A minibinder against a Dyadobacter RelE/ParE family toxin

The starting design was an 88-residue helical minibinder that lay against its target, a Dyadobacter type II toxin-antitoxin system toxin of the RelE/ParE family, mainly through its third and fourth helices and its tail. All structures, and every gain, loss or tie reported here, were computed rather than measured.

Target sequence: MALYNILLLKTAEIELNESYEWYEKQKVGLGNNFIGAISSCLSSIAGNPYKYSKRYGYELRFAPVLVFPFIIAYRAIKDDRVIHIVSIFHTSRNPKKFFS

Starting binder sequence: MKKRFEALKNFILKKANDEQRKALLKAYNSAKTDSQIIDALIEAYKALADASDDPDDEDLEEIFYILVELYYLNKIAKGEDSEIKKLR

The two are predicted to dock like this:
Amino acid sequence: MALYNILLLKTAEIELNESYEWYEKQKVGLGNNFIGAISSCLSSIAGNPYKYSKRYGYELRFAPVLVFPFIIAYRAIKDDRVIHIVSIFHTSRNPKKFFS
Amino acid sequence: MKKRFEALKNFILKKANDEQRKALLKAYNSAKTDSQIIDALIEAYKALADASDDPDDEDLEEIFYILVELYYLNKIAKGEDSEIKKLR
């Protein structure tokens, strides 16, 4: 099976970096564990972009990250075999603040 | 996107009280761009969430995820989230 290339959109990259730094401030090495969990989820998405459901959405799919309370929002661009990672967000984050 | 905007608006209107319904319709009907429509829907969602006693409200969760999708698809369509990096 052909793997899809993972491309982080700007928002997702910022969210990933901010979360990494936050976890490293809590405990040295915890940010690396977080990145490992994100990478594992991204590999799962790349191997089968349709594994995770669209939930309530039309085009975006939502993959839960193991161990850490995060969801990866993404979409597959079939023609280019590319996956756009749109957002990597905390599941217990205040939903109103997400849009601010 | 227009069909999704209308569907979400109607979903919110069913859940809204009279004051919230009037506010949403005013903002939605005066909106000229997709961004303005999305902003109107977001403000309506915030009003529902502020008034809610139930943190596990499944309708609010559904509205949230639909809004996340509409928000990011609009940003992509406008080119506002165009920087893309490979994760290695």

The binder's third helix covered target Pro95, Lys96 and Phe99. Its fourth ran past target Phe98 and the loop from Arg55 to Leu60, and its tail followed the target strand around Leu8.

The first mutant combined p.Asp50Trp and p.Ile76Trp. Binder Asp50 had formed a salt bridge with target Lys96, and Ile76 had rested on target Leu9. Predicted binding was weaker. The complex could not be modelled reliably, so lost charge pairing and excess bulk were only possible explanations.

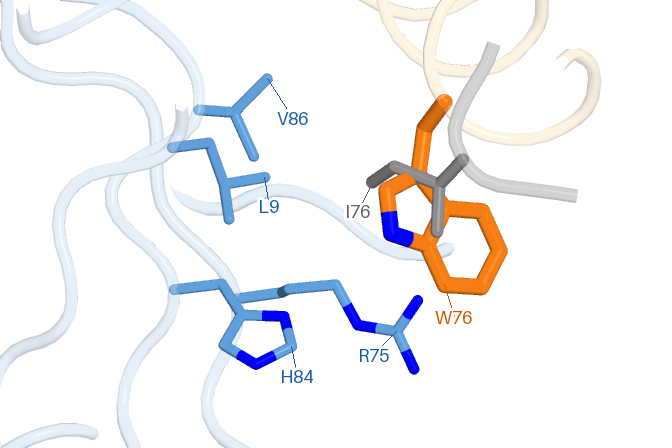
The p.Ile76Trp swap near target Leu9, Arg75 and Val86, with the old side chain gray, the new one orange and target residues blue. These views use one predicted model apiece and draw its polar contacts as dashes; the discussion ignores those that don't recur across predictions.

The swaps p.Glu69Ser and p.Asp81Lys replaced two binder carboxylates. Glu69 had hydrogen-bonded to the target backbone at Tyr58, Glu59 and Leu60, and Asp81 to that at Lys10 and Thr11. This mutant ranked worse, with no dependable placement. Carboxylates accept hydrogen bonds from backbone amides well, a role that short serine and positive lysine probably could not fill.

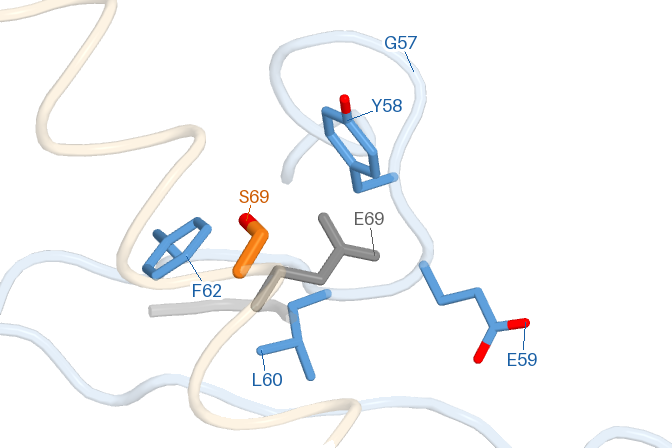
The p.Glu69Ser swap beside target Gly57 to Leu60.

Next came p.Glu62Met and p.Leu73Gln, at fourth-helix positions that had touched target Tyr56 and Glu59, respectively. The pair was expected to reduce affinity. The binder's position was uncertain, leaving no contacts to explain why.

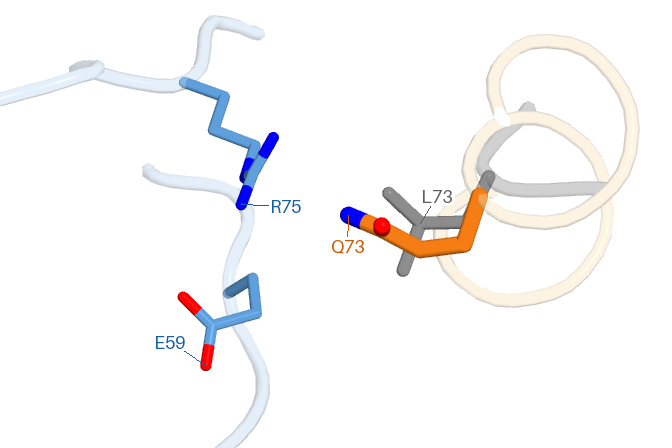
The p.Leu73Gln swap near target Glu59 and Arg75.

In p.Ala49Val with p.Ile84Arg, the third-helix alanine had met target Lys96, and the tail isoleucine target Leu7, Leu9 and His84. The mutant was predicted to bind more tightly and became the best design so far. Val49 still met Lys96, while Arg84 retained only Leu9. Valine may have covered lysine's hydrocarbon stem better, but neither swap was tested alone.

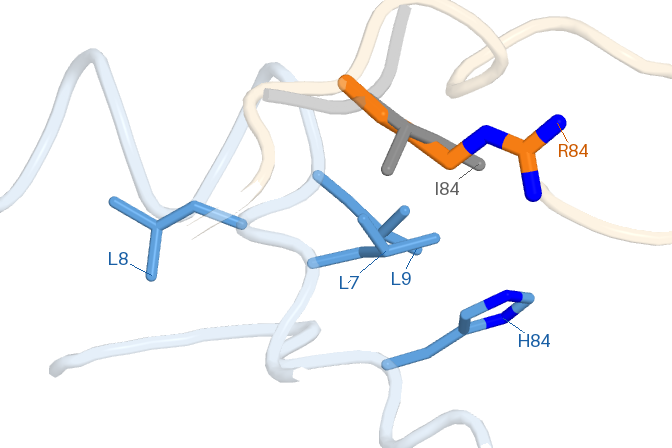
The p.Ile84Arg swap beside target Leu7, Leu9 and His84.

On this new background, p.Lys46Pro and p.Leu67Phe altered binder residues lying against target Lys96 and Phe99. The result ranked far worse, and no trustworthy arrangement emerged. Proline could have disrupted the third helix, or phenylalanine could have crowded the interface.

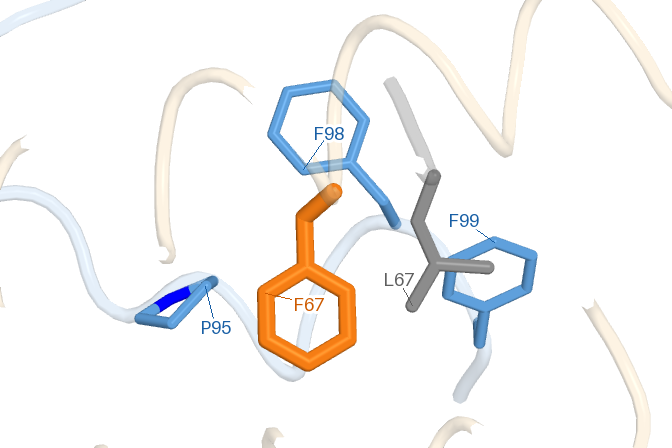
The p.Leu67Phe swap near target Pro95, Phe98 and Phe99.

Two tail swaps followed, p.Arg84Val and p.Leu87Ser. Arg84 had touched target Leu9, and Leu87 had made side-chain and backbone contact with target Ile6. Predicted binding was essentially unchanged, and the mutant was not kept. Ser87 lost steady contact, while Val84 took over a backbone hydrogen bond to target Leu8 from binder Lys85. The tail seemed able to trade one attachment for another.

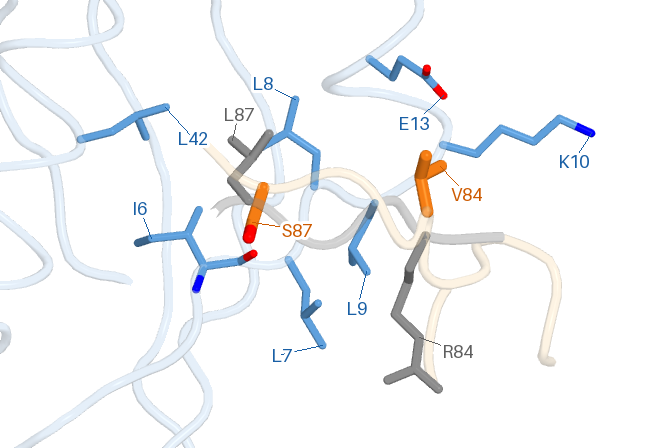
The p.Arg84Val and p.Leu87Ser swaps along target Ile6 to Lys10.

The pair p.Asp81Ile and p.Leu87Met changed the binder's link to target Lys10 and Thr11 and its contact with target Ile6. It ranked worse than the best design so far. Ile81 touched target Leu9 without hydrogen bonding, and Met87 had no lasting partner. Since the preceding mutant had tolerated detachment at position 87, losing the aspartate was the likelier cause.

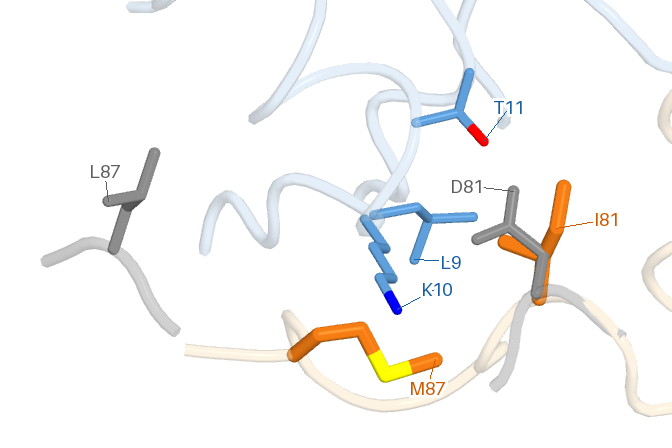
The p.Asp81Ile and p.Leu87Met swaps, with target Leu9, Lys10 and Thr11 drawn and the old binder overlaid on the new pose.

The fourth helix then received p.Leu67Val and p.Tyr72Leu. Leu67 had touched target Phe99, while Tyr72 had contacted target Thr11, Val86, Ser87 and Phe98 and hydrogen-bonded to Glu15. The changes were expected to enhance affinity, and both were carried forward. Val67 kept its partner, and Leu72 exchanged target Thr11 and Glu15 for Leu60. Binder Tyr71 also reached target Phe98, and binder Leu73 reached target Leu60, suggesting that the smaller side chains together let the helix settle against nonpolar surface.

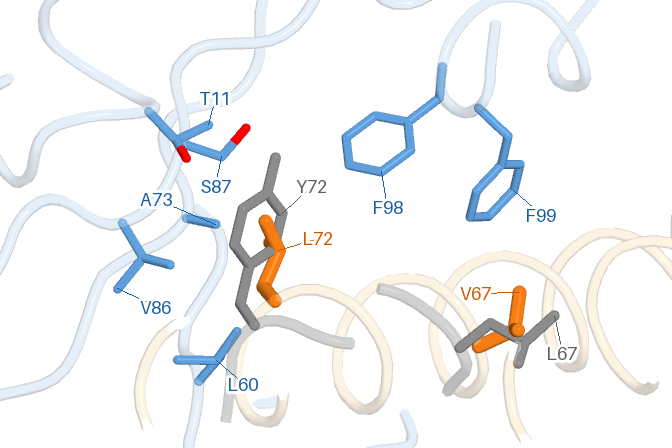
The p.Leu67Val and p.Tyr72Leu swaps among target Leu60, Val86, Phe98 and Phe99.

Aromatic rings arrived with p.Ile66Trp and p.Asp81Phe, where isoleucine had leaned on target Tyr56 and aspartate had bonded to target Lys10 and Thr11. Predicted binding was much weaker. Trp66 still met Tyr56, and Phe81 touched target Leu9, Thr11 and Val86, but the hydrogen bonds from binder positions 81 and 75 disappeared. Nonpolar contact apparently did not compensate, though tryptophan's bulk may also have hurt.

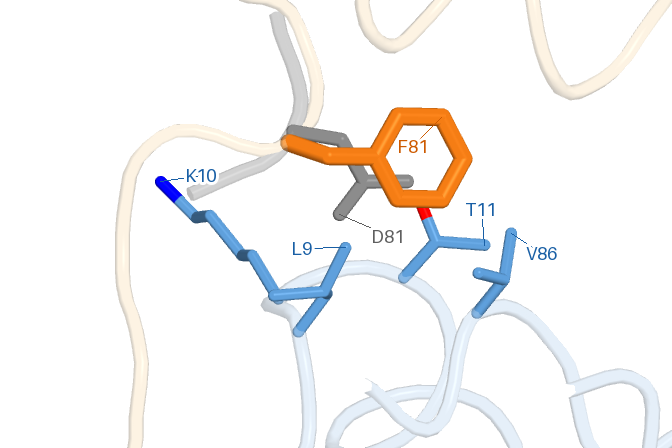
The p.Asp81Phe swap near target Leu9, Thr11 and Val86.

Another mutant joined p.Ile42Val, at a contact with target Phe99, to p.Glu69Ser, at the glutamate holding the backbone of target Tyr58 to Leu60. It was predicted to bind more weakly. Val42 still reached Phe99, whereas Ser69 merely rested against Tyr58. The missing hydrogen bonds offered the simplest explanation.

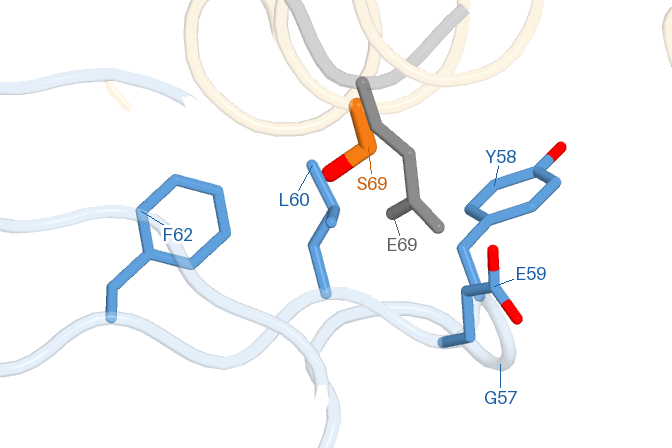
The p.Glu69Ser swap with target Gly57 to Leu60 and Phe62.

With p.Glu62Tyr and p.Arg84Tyr, tyrosines replaced the binder residues touching target Tyr56 and Leu9. The ranking hardly moved, and the best design so far stood. Both contacts survived, and Tyr84 added target Leu7, so these sites appeared to accommodate rings without rewarding them.

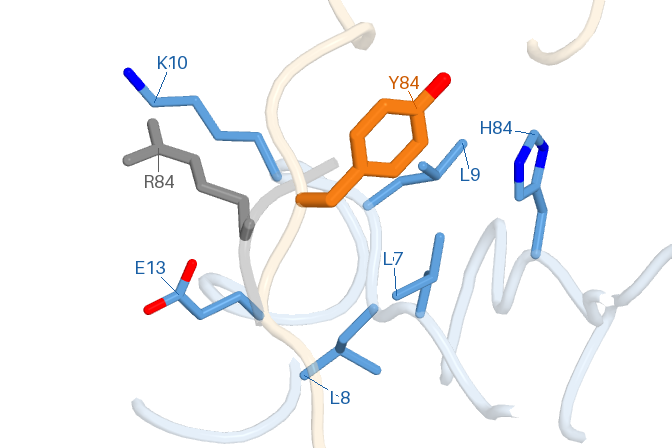
The p.Arg84Tyr swap beside target Leu7 to Lys10.

The combination of p.Glu69Ser and p.Asp81Glu revisited the binder carboxylates bonded to target Tyr58 through Leu60 and to Lys10 and Thr11. It was expected to reduce affinity. Glu81 preserved the aspartate's hydrogen bonds, while Ser69 again made none, pointing to position 69 as the probable source of the loss.

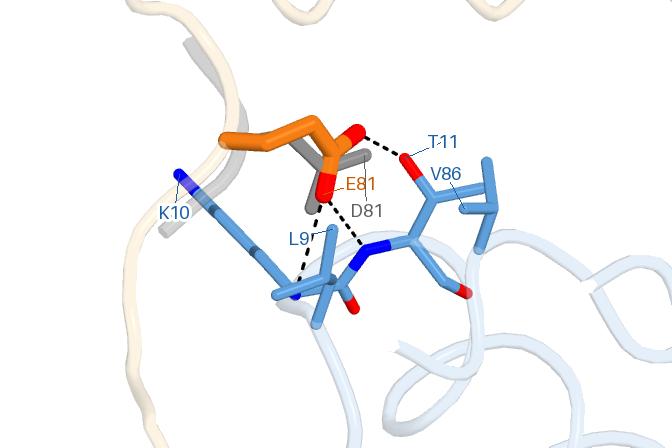
The p.Asp81Glu swap next to target Lys10 and Thr11.

Then came p.Asp56Phe, at a binder loop residue with no steady target contact, and p.Glu62Lys, at the residue beside target Tyr56. This mutant ranked better and became the best design so far. Binder Phe56 lay against target Arg93 and Pro95, while Lys62 retained its tyrosine contact. A ring on proline and the arginine stem plausibly extended the interface, although the charge changes could also have contributed.

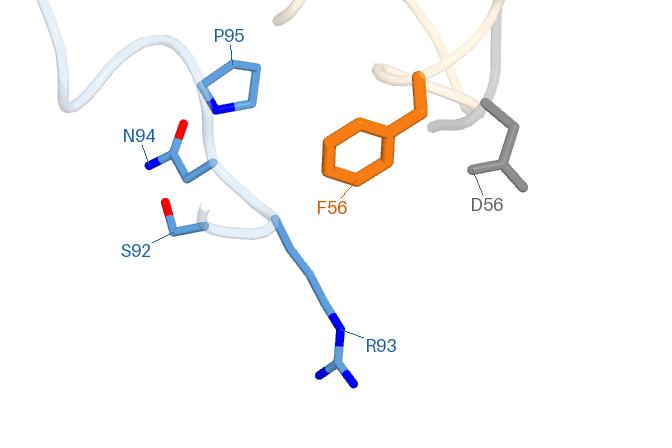
The p.Asp56Phe swap near target Ser92 to Pro95.

The swaps p.Tyr71Lys and p.Arg84Val replaced a binder ring lying on target Phe98 and Phe99 and a tail residue now only grazing target Leu8 and Lys10. Predicted binding became far weaker. Lys71 scarcely reached the phenylalanines, and Val84 touched target Leu9. Valine had been tolerated there before, so exchanging aromatic packing for a charge at position 71 probably did the damage.

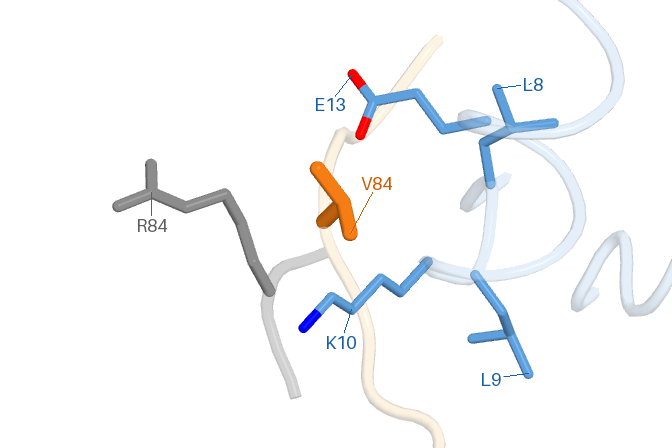
The p.Arg84Val swap near target Leu8, Leu9 and Lys10.

In the next mutant, p.Phe56Tyr altered the binder ring on target Arg93 and Pro95, and p.Arg84Val again replaced the loosely placed tail arginine. No appreciable change in affinity was predicted, and neither was adopted. The new tyrosine had no steady contact, and Val84 only brushed target Leu7 to Leu9. This cast doubt on how much the earlier gain owed to the ring's contacts.

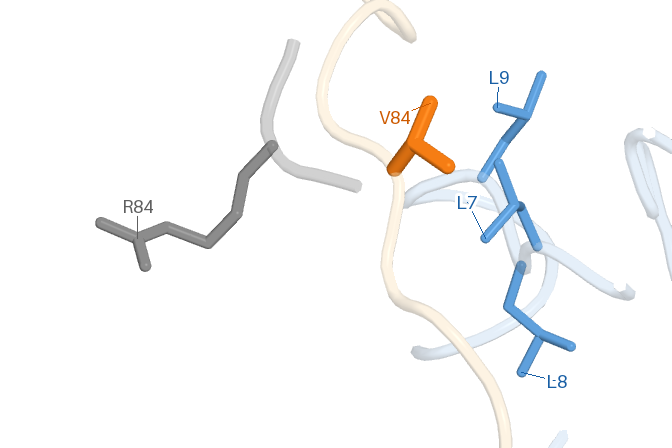
The p.Arg84Val swap along target Leu7 to Leu9, with the old binder overlaid on the new pose.

The pair p.Ile42Asp and p.Lys85Val changed a third-helix contact with target Phe99 and a tail residue skimming target Leu7 and Leu8. It ranked far worse. Asp42 lost touch with the target, although Val85 made a backbone hydrogen bond to Leu8. A charge in place of nonpolar packing at position 42 was the likely liability.

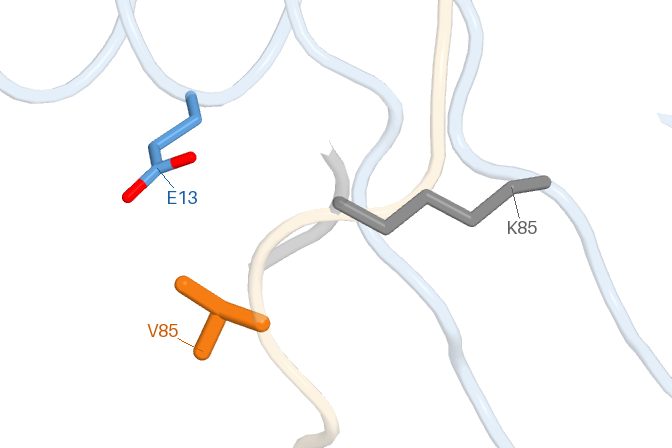
The p.Lys85Val swap, with target Glu13 drawn and the old binder overlaid on the new pose.

The conservative swaps p.Ile66Val and p.Arg88Lys affected a binder contact with target Tyr56 and a terminal residue glancing off target Asn5 and Ile6. Predicted binding stayed about level, and they were not kept. Val66 held its contact and Lys88 had no steady one, suggesting that neither original side chain was essential.

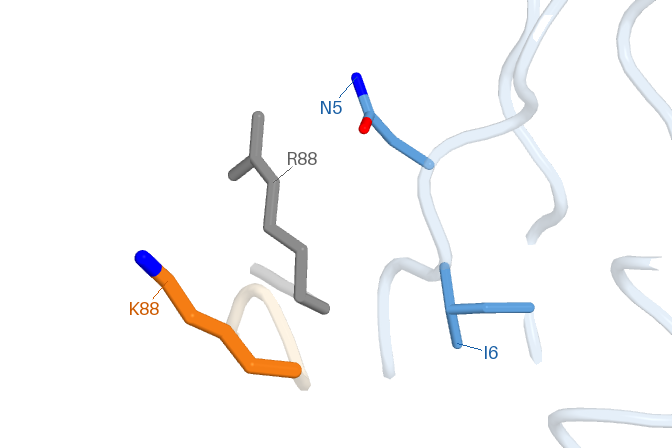
The p.Arg88Lys swap near target Asn5 and Ile6.

The best design overall carried p.Ala49Val, p.Asp56Phe, p.Glu62Lys, p.Leu67Val, p.Tyr72Leu and p.Ile84Arg. It ranked far better than the start, and its interface was modelled with confidence.

Final binder sequence: MKKRFEALKNFILKKANDEQRKALLKAYNSAKTDSQIIDALIEAYKALVDASDDPFDEDLEKIFYIVVELYLLNKIAKGEDSERKKLR

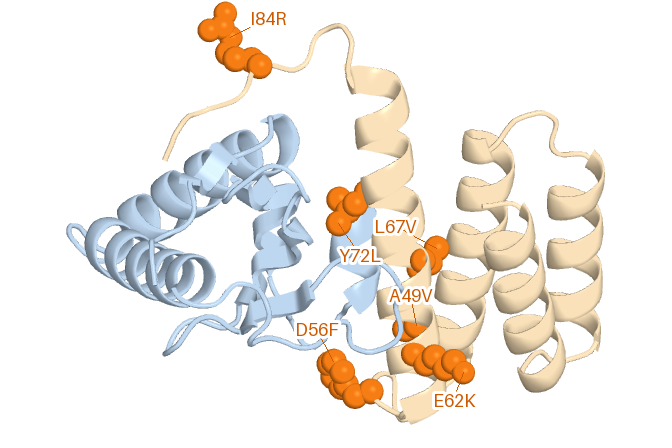
The final complex, with the target pale blue, the binder pale orange and side chains differing from the start as orange spheres.

Although every swap was tested in a pair, the predictions favored a consistent pattern. Target Pro95, Phe98 and Phe99 called for nonpolar cover from binder Ile42, Tyr45, Phe64, Val68 and Tyr71, with the smaller Val67 and Leu72 preferred together and Leu72 reaching target Leu60. Binder Tyr65 met target Arg55 and Tyr56, and Val49 and Asp50 met target Lys96. The exposed backbone of target Tyr58 to Leu60 favored glutamate at binder position 69. A carboxylate at position 81 also seemed preferable, though it was not among the final design's steady contacts. Binder positions 62 and 84 accepted varied side chains, and the tail's end appeared forgiving. The predictions argued against charges at binder positions 42 and 71, serine at 69, nonpolar residues at 81 and, less certainly, proline or added aromatic bulk at the helical contacts 46, 50, 66, 67 and 76.